The target is a carboxypeptidase regulatory-like domain-containing protein from Rhodovulum.

Target sequence, possibly a single domain: MQTVVETKNPFDPNAGKYILASGSAQIDGQAFFRQKGGGVVTCAGEQVALAPATPYQQERIQIIYGSVEGGARTTAFGNVPPEIDSRAEAMSRKSVCDADGNFTFRGLAAGDYYVVTRAVWSIGGAPQGGLLSKRIRIRPGEKVRAIIN

Starting antibody Fv, with heavy (HC) and light (LC) chains each numbered sequentially: VH: DVQLQESGPSLVKPSQTLSLTCSVTGDSITSSSWSWIRKFPGNRLEYMGYVRYAGRTYYNPSLKSRISITRDTSKNQYYLDLNSVTTEDTATYYCANRKGEYWGQGTLVTVSA VL: DIVLTQSPATLSVTPGNSVSLSCRASQSDYIVVHWYQQKSHESPRLLIKATSMRVSGIPSRFSGSGSGTDFTLSINSVETEDFGMYFCQQDDEYSATFGGGTKLEIK

Modelled complex:
Amino acid sequence: MQTVVETKNPFDPNAGKYILASGSAQIDGQAFFRQKGGGVVTCAGEQVALAPATPYQQERIQIIYGSVEGGARTTAFGNVPPEIDSRAEAMSRKSVCDADGNFTFRGLAAGDYYVVTRAVWSIGGAPQGGLLSKRIRIRPGEKVRAIIN
Amino acid sequence: DVQLQESGPSLVKPSQTLSLTCSVTGDSITSSSWSWIRKFPGNRLEYMGYVRYAGRTYYNPSLKSRISITRDTSKNQYYLDLNSVTTEDTATYYCANRKGEYWGQGTLVTVSA
Amino acid sequence: DIVLTQSPATLSVTPGNSVSLSCRASQSDYIVVHWYQQKSHESPRLLIKATSMRVSGIPSRFSGSGSGTDFTLSINSVETEDFGMYFCQQDDEYSATFGGGTKLEIK
């Protein structure tokens, strides 16, 4: 059972504009979810989003993971924020996880970011999902290697 | 899958209240926000308003004095009441989720003496 | 309130040709638009969300673009099933605004 928790911080179109700017920083990452039975499911084939870590986004991450730093969580239970504001959804960059669960974001300005993705699997015919996110602060020109789990 | 279906009268007299029901299956109405939209003759769409997860409502300012959107979570239904209708309220009425991903089939309501 | 102006009101095209439909907003603050198709006797169908994000299941011949006050829905190689009405929409926390629509019809 999921419980919708209203957010207090509205979307602010001015807060995260650095996601739109060009820079020389880069994130190379891999994302995967550890199942209860010990198996690992990567984000292969799933979309990866990069979003600015604005107050709006921080509150959403806090509601989902219980931490502003992100984490890993199944989709079945827990608190969820309201549907994302369409403008915030557009104020992001998109990538896709390759077959090994790897992804890249290039040309980034310095800033505070969330990587967001998921892994999907089945247990006994029942669909399952794992939500994955990590906060990454990037300095000008920095090339960051990240594991999201 | 989420499905929506409008129900209610197809004919309403001027000065009466237009009342419509949207029945939702495949999702709980407390898990999302739900809208009413109408299409006038001449193919113009108007967003009428919506009800949020916790029950708070938002209305188009042009309708604010006449519109009420409510819900019954035990029946998984939400409702439109539009007071004091005129012939200009003749339209096809749609229920939809807030993001416009799922729509009912629409119901034509004619306001005529 | 933001006013969305769609042009042209009617666009006649021979199947196989490409078209662009325009949506212009009255304000230049950061906004995004959504695009809907509505065929005769059908409910609206969401095609493009957040200006350029094609919805799952929508053919790749549909694309959206734009920024500021000017937004475009492009249809490459129009097919006979594409004829009908097209609406742009903008939303915020409190309301949504639709454009007046463009009718796409066979030439």

All structures and binding effects described here were computed, not measured.

The first mutant, HC Arg52 to Tyr, was predicted to be unfavorable for binding. In CDR-H2, the arginine had formed a salt bridge with target Glu6, whereas the neutral tyrosine only grazed target Pro82. HC Tyr53 also lost its hydrogen bond to the backbone of target Glu83. New contacts to that glutamate from HC Ser33 and HC Arg98 apparently did not compensate.

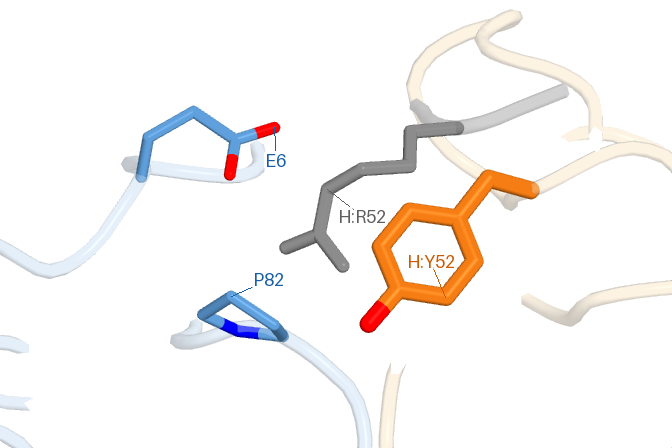
HC Arg52 to Tyr near target Glu6 and Pro82, with the old side chain gray, the new one orange and target residues blue. Only one of the repeated predictions is pictured each time, with dashes for its possible hydrogen bonds; the discussion ignores those that don't recur across predictions.

Introducing LC Val32 to Phe and LC Asp91 to Pro decreased the predicted affinity. The CDR-L1 valine had rested against target Ser86 and Arg87; the larger ring reached Phe11, Pro13, Arg87 and Met91. In CDR-L3, proline added a backbone hydrogen bond to target Arg87 where aspartate had only brushed Ser86. However, LC Tyr30 lost its packing on target Arg87 and Met91, so the phenylalanine may have displaced a neighbor.

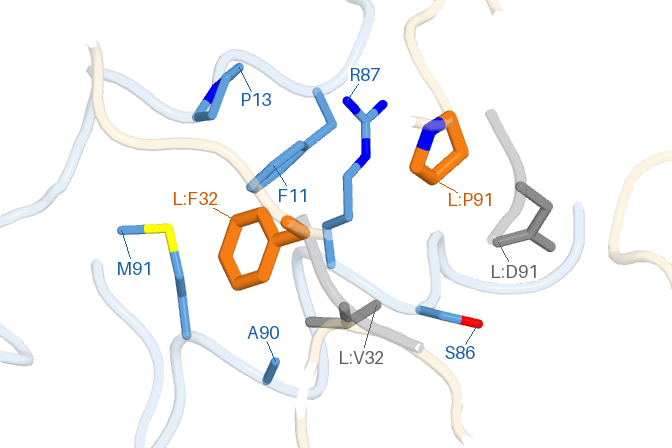
LC Val32 to Phe and LC Asp91 to Pro, with target Phe11, Pro13, Ser86, Arg87 and Met91.

The modelled effect of HC Tyr53 to Lys was a large reduction in binding, and the mutant could not be placed reliably on the target. This CDR-H2 tyrosine had lain against target Val4 and Pro82 while hydrogen bonding to the Glu83 backbone. A flexible, charged chain probably could not replace a flat ring on that nonpolar patch.

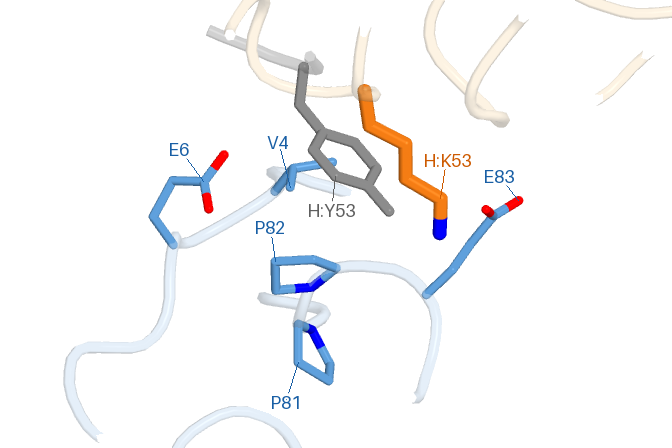
HC Tyr53 to Lys, with target Val4, Glu6, Pro82 and Glu83.

For HC Ser31 to Leu, the predicted consequence was a gain in binding. The small CDR-H1 serine had scarcely reached target Val4, while leucine packed against target Gln2, plausibly covering the nonpolar part of its side chain. This mutant became the working design.

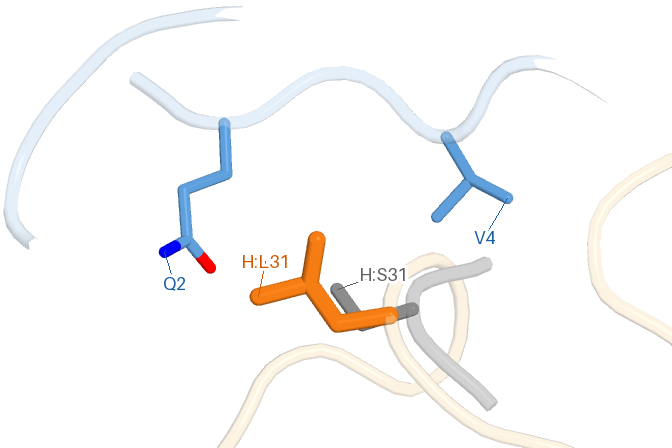
HC Ser31 to Leu beside target Gln2 and Val4.

Combining HC Leu31 to Tyr with HC Ser33 to Val was computed to be unfavorable. Tyrosine kept the packing on target Gln2, hydrogen bonded to its backbone and reached Val4. Valine, also in CDR-H1, pressed against target Glu83, which serine had hardly touched. The cost may have lain elsewhere: HC Lys99 lost its hydrogen bonds to target Ile84 and Ser86, and LC His34 its bond to Ser86.

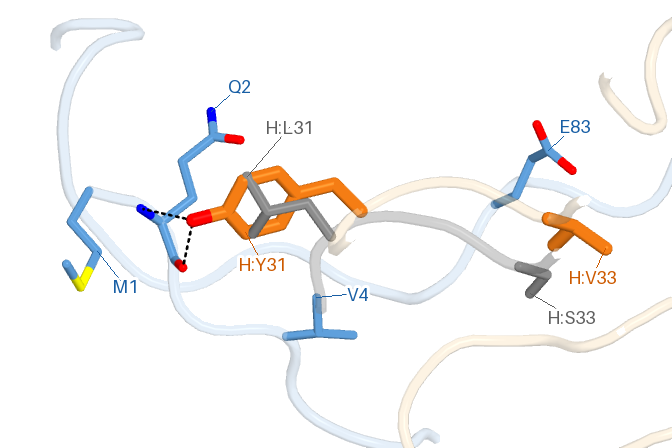
HC Leu31 to Tyr and HC Ser33 to Val, with target Gln2, Val4 and Glu83.

Introducing HC Ser32 to His and LC Lys49 to Arg left the predicted affinity about the same. Histidine turned a marginal CDR-H1 contact with target Glu83 into a hydrogen bond. The framework arginine preserved lysine's salt bridge to target Glu89 and added a hydrogen bond to Ser86. HC Lys99 again lost its bonds to target Ile84 and Ser86, perhaps cancelling these gains, and neither change was kept.

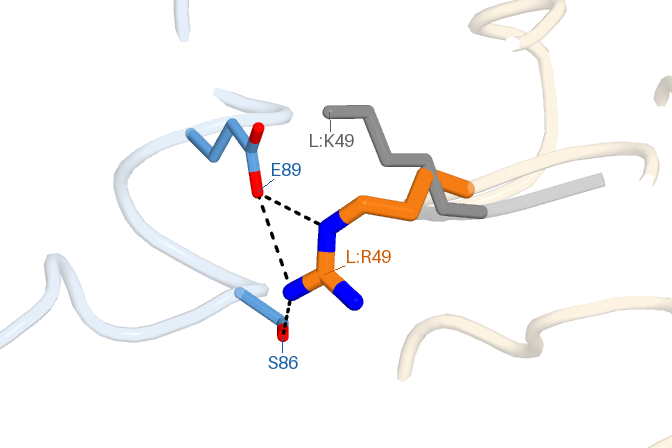
LC Lys49 to Arg, with target Ser86 and Glu89.

The predicted effect of LC Tyr30 to Gly was a steep drop in binding, with no dependable model of the complex. In the working design, this CDR-L1 tyrosine had packed against target Phe11, Pro13, Arg87 and Met91. Glycine offered no side chain to that surface and may also have loosened the loop.

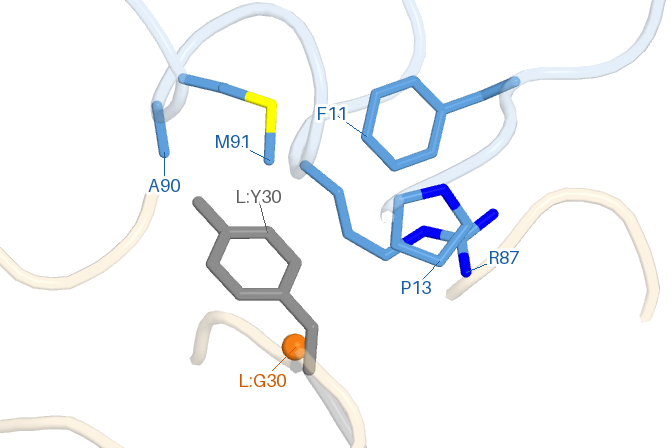
LC Tyr30 to Gly, laid onto the earlier design's pose, with target Phe11, Pro13, Arg87 and Met91.

Pairing HC Arg52 to Ile with HC Tyr53 to Leu brought a large predicted loss, and the binding position again became uncertain. These aliphatic side chains could supply neither arginine's salt bridge to target Glu6 nor tyrosine's hydroxyl and flat face beside target Val4, Pro82 and Glu83. Greasiness alone seemed insufficient, although the blame could not be divided between the changes.

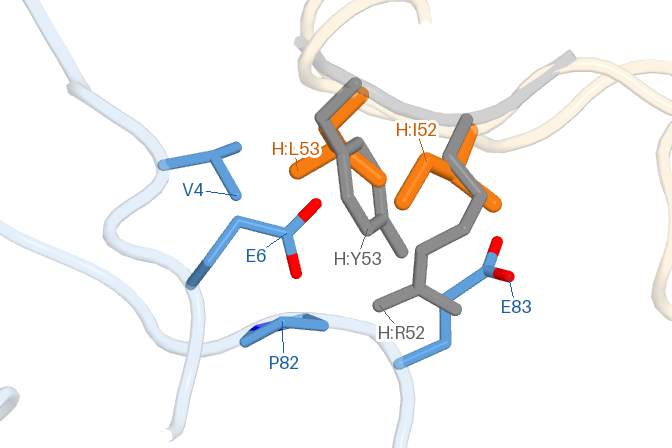
HC Arg52 to Ile and HC Tyr53 to Leu, laid onto the earlier design's pose, with target Val4, Glu6, Pro82 and Glu83.

HC Ala54 to Asn was predicted to be strongly favorable. The CDR-H2 alanine had made only glancing contact with target Glu6, whereas the asparagine hydrogen bonded to it, as suits an amide beside a carboxylate. HC Arg52 lost its salt bridge to Glu6, and LC Tyr30 its packing on target Arg87 and Met91, so neither interaction appeared indispensable. The change joined the working design.

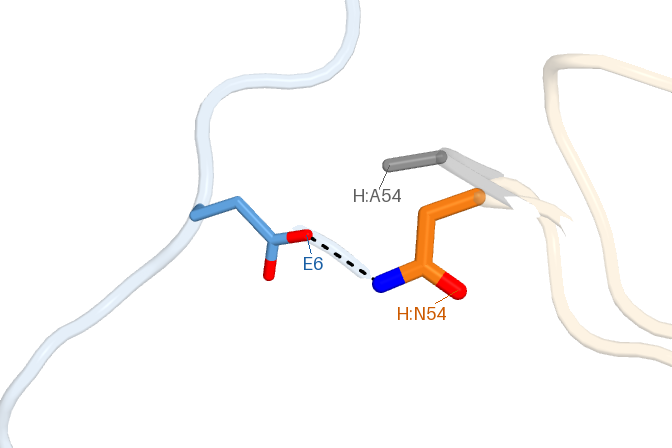
HC Ala54 to Asn beside target Glu6.

Introducing HC Lys99 to His sharply decreased the predicted affinity. The CDR-H3 lysine had packed on target Glu83 and hydrogen bonded to Ser86 and the Ile84 backbone. The shorter, mostly neutral histidine instead lay against target Ser86 and Glu89, and the binder shifted. HC Leu31 came away from target Gln2, HC Tyr53 left Val4 and Glu6, and LC Lys49 approached the like charge of target Lys94. The long, positive side chain had probably helped hold the binder in register.

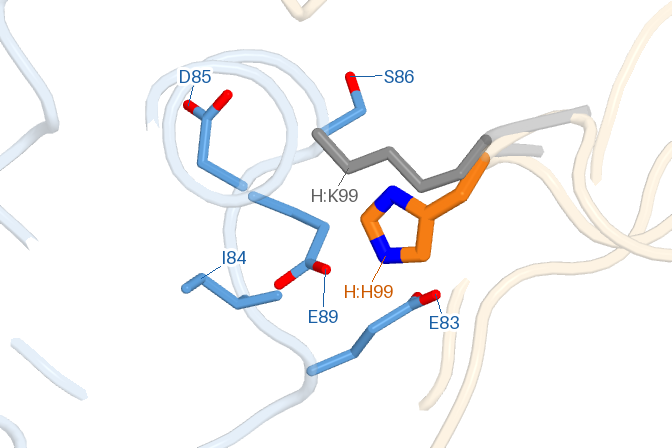
HC Lys99 to His, with the old binder laid onto the new pose, near target Glu83, Ile84, Ser86 and Glu89.

The computed effect of LC Met53 to Gln on binding was essentially neutral. In CDR-L2, packing against target Glu89 and Lys94 gave way to a hydrogen bond with the Glu89 backbone. Other contacts appeared, including a salt bridge from HC Lys99 to Glu89, but the exchange seemed roughly even, and methionine stayed.

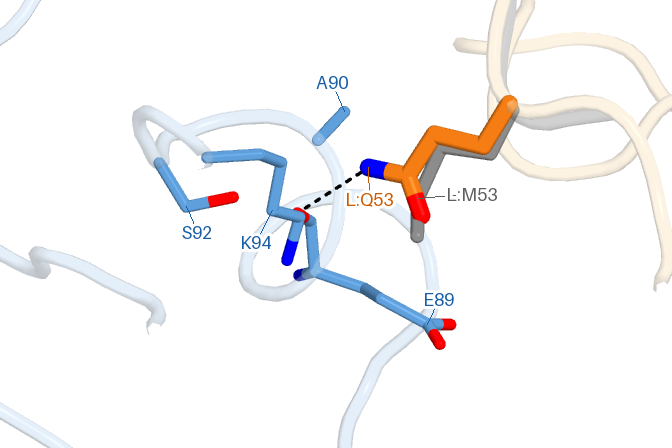
LC Met53 to Gln, with target Glu89 and Lys94.

For HC Ser32 to Asn together with LC Glu93 to Leu, the modelled consequence was a loss of binding. Asparagine, like serine, hardly reached target Glu83, and the CDR-L3 change traded a faint contact with target Pro10 for another with Asp85. HC Arg98 even gained a salt bridge to target Glu83, so the contacts did not explain the decline.

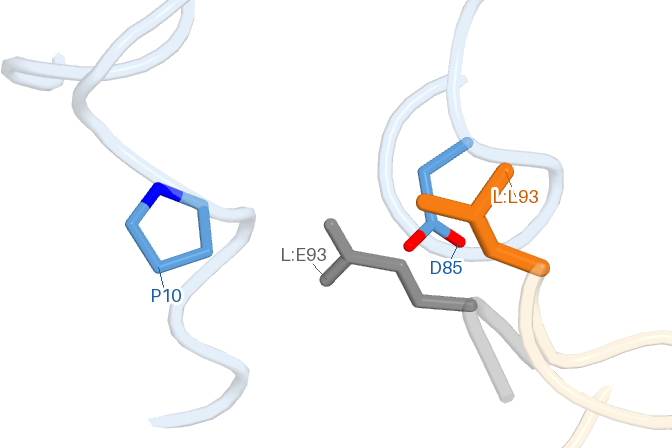
LC Glu93 to Leu, with target Pro10 and Asp85.

HC Leu31 to Phe combined with HC Ser33 to Glu was predicted to be highly unfavorable. Phenylalanine packed on target Val4 instead of Gln2. The serine had by now been hydrogen bonding to target Glu83, but glutamate found no stable partner, possibly because the carboxylates repelled each other. HC Tyr53 also lost a hydrogen bond to target Glu6.

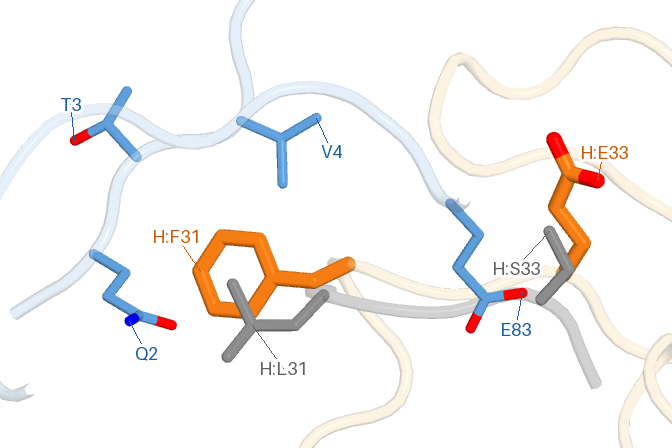
HC Leu31 to Phe and HC Ser33 to Glu, with target Gln2, Val4 and Glu83.

Introducing LC Tyr30 to Asp and LC Glu93 to Asp increased the predicted affinity, and both changes were kept. The tyrosine had by this stage packed on target Pro13 and Lys17 and hydrogen bonded to Asn14. Aspartate retained the Pro13 contact and made a backbone hydrogen bond to target Arg87, whose positive charge may have suited it. LC Asp93 left the fringe of target Pro10 to pack on Asp85, despite their like charges. HC Arg98 gained a salt bridge to target Glu83 and LC Asp91 a hydrogen bond to Ser86, while HC Lys99 stopped packing on Glu83. Neither change could be credited alone.

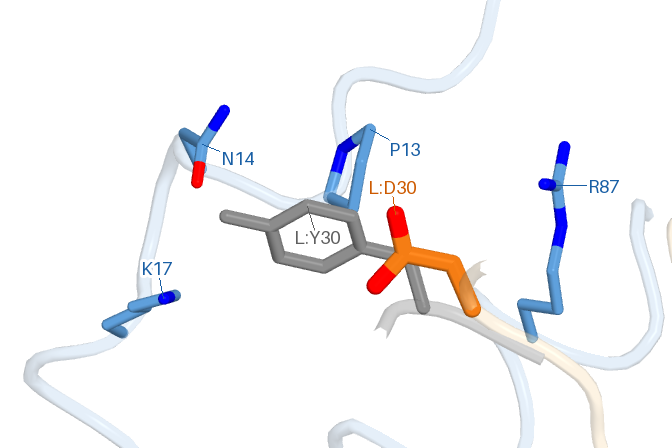
LC Tyr30 to Asp, with target Pro13, Asn14, Lys17 and Arg87.

The best design thus carried HC Ser31 to Leu, HC Ala54 to Asn, LC Tyr30 to Asp and LC Glu93 to Asp. It was predicted to bind far better than the start, with a confidently modelled interface.

Final sequence: VH: DVQLQESGPSLVKPSQTLSLTCSVTGDSITLSSWSWIRKFPGNRLEYMGYVRYNGRTYYNPSLKSRISITRDTSKNQYYLDLNSVTTEDTATYYCANRKGEYWGQGTLVTVSA VL: DIVLTQSPATLSVTPGNSVSLSCRASQSDDIVVHWYQQKSHESPRLLIKATSMRVSGIPSRFSGSGSGTDFTLSINSVETEDFGMYFCQQDDDYSATFGGGTKLEIK

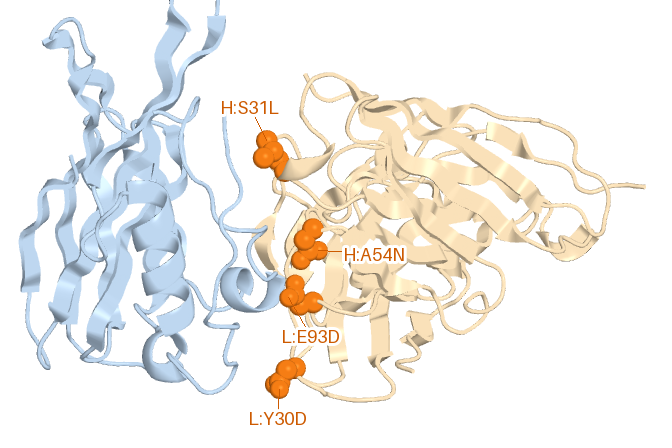
The final complex, with the target pale blue, the binder pale orange and side chains that differ from the start as orange spheres.

Overall, the predictions favored polar and positive partners along the target's acidic stretch from Glu83 to Glu89. HC Ser33 and HC Arg98 engaged target Glu83, HC Lys99 and LC Asp91 met Ser86, and LC Lys49 paired with Glu89. Near the target's N-terminus, they favored leucine at HC 31, tyrosine at HC 53 and asparagine at HC 54, although in the final model it was HC Tyr53 that hydrogen bonded to target Glu6. LC 30 appeared to need a side chain against target Pro13, but not necessarily a ring, and LC 53 tolerated methionine or glutamine.

The predictions argued against replacing HC Arg52, Tyr53 or Lys99 with the residues tried, and against glycine at LC 30. Less certainly, since these came in pairs, they disfavored aromatics at HC 31 and LC 32, and valine or glutamate at HC 33.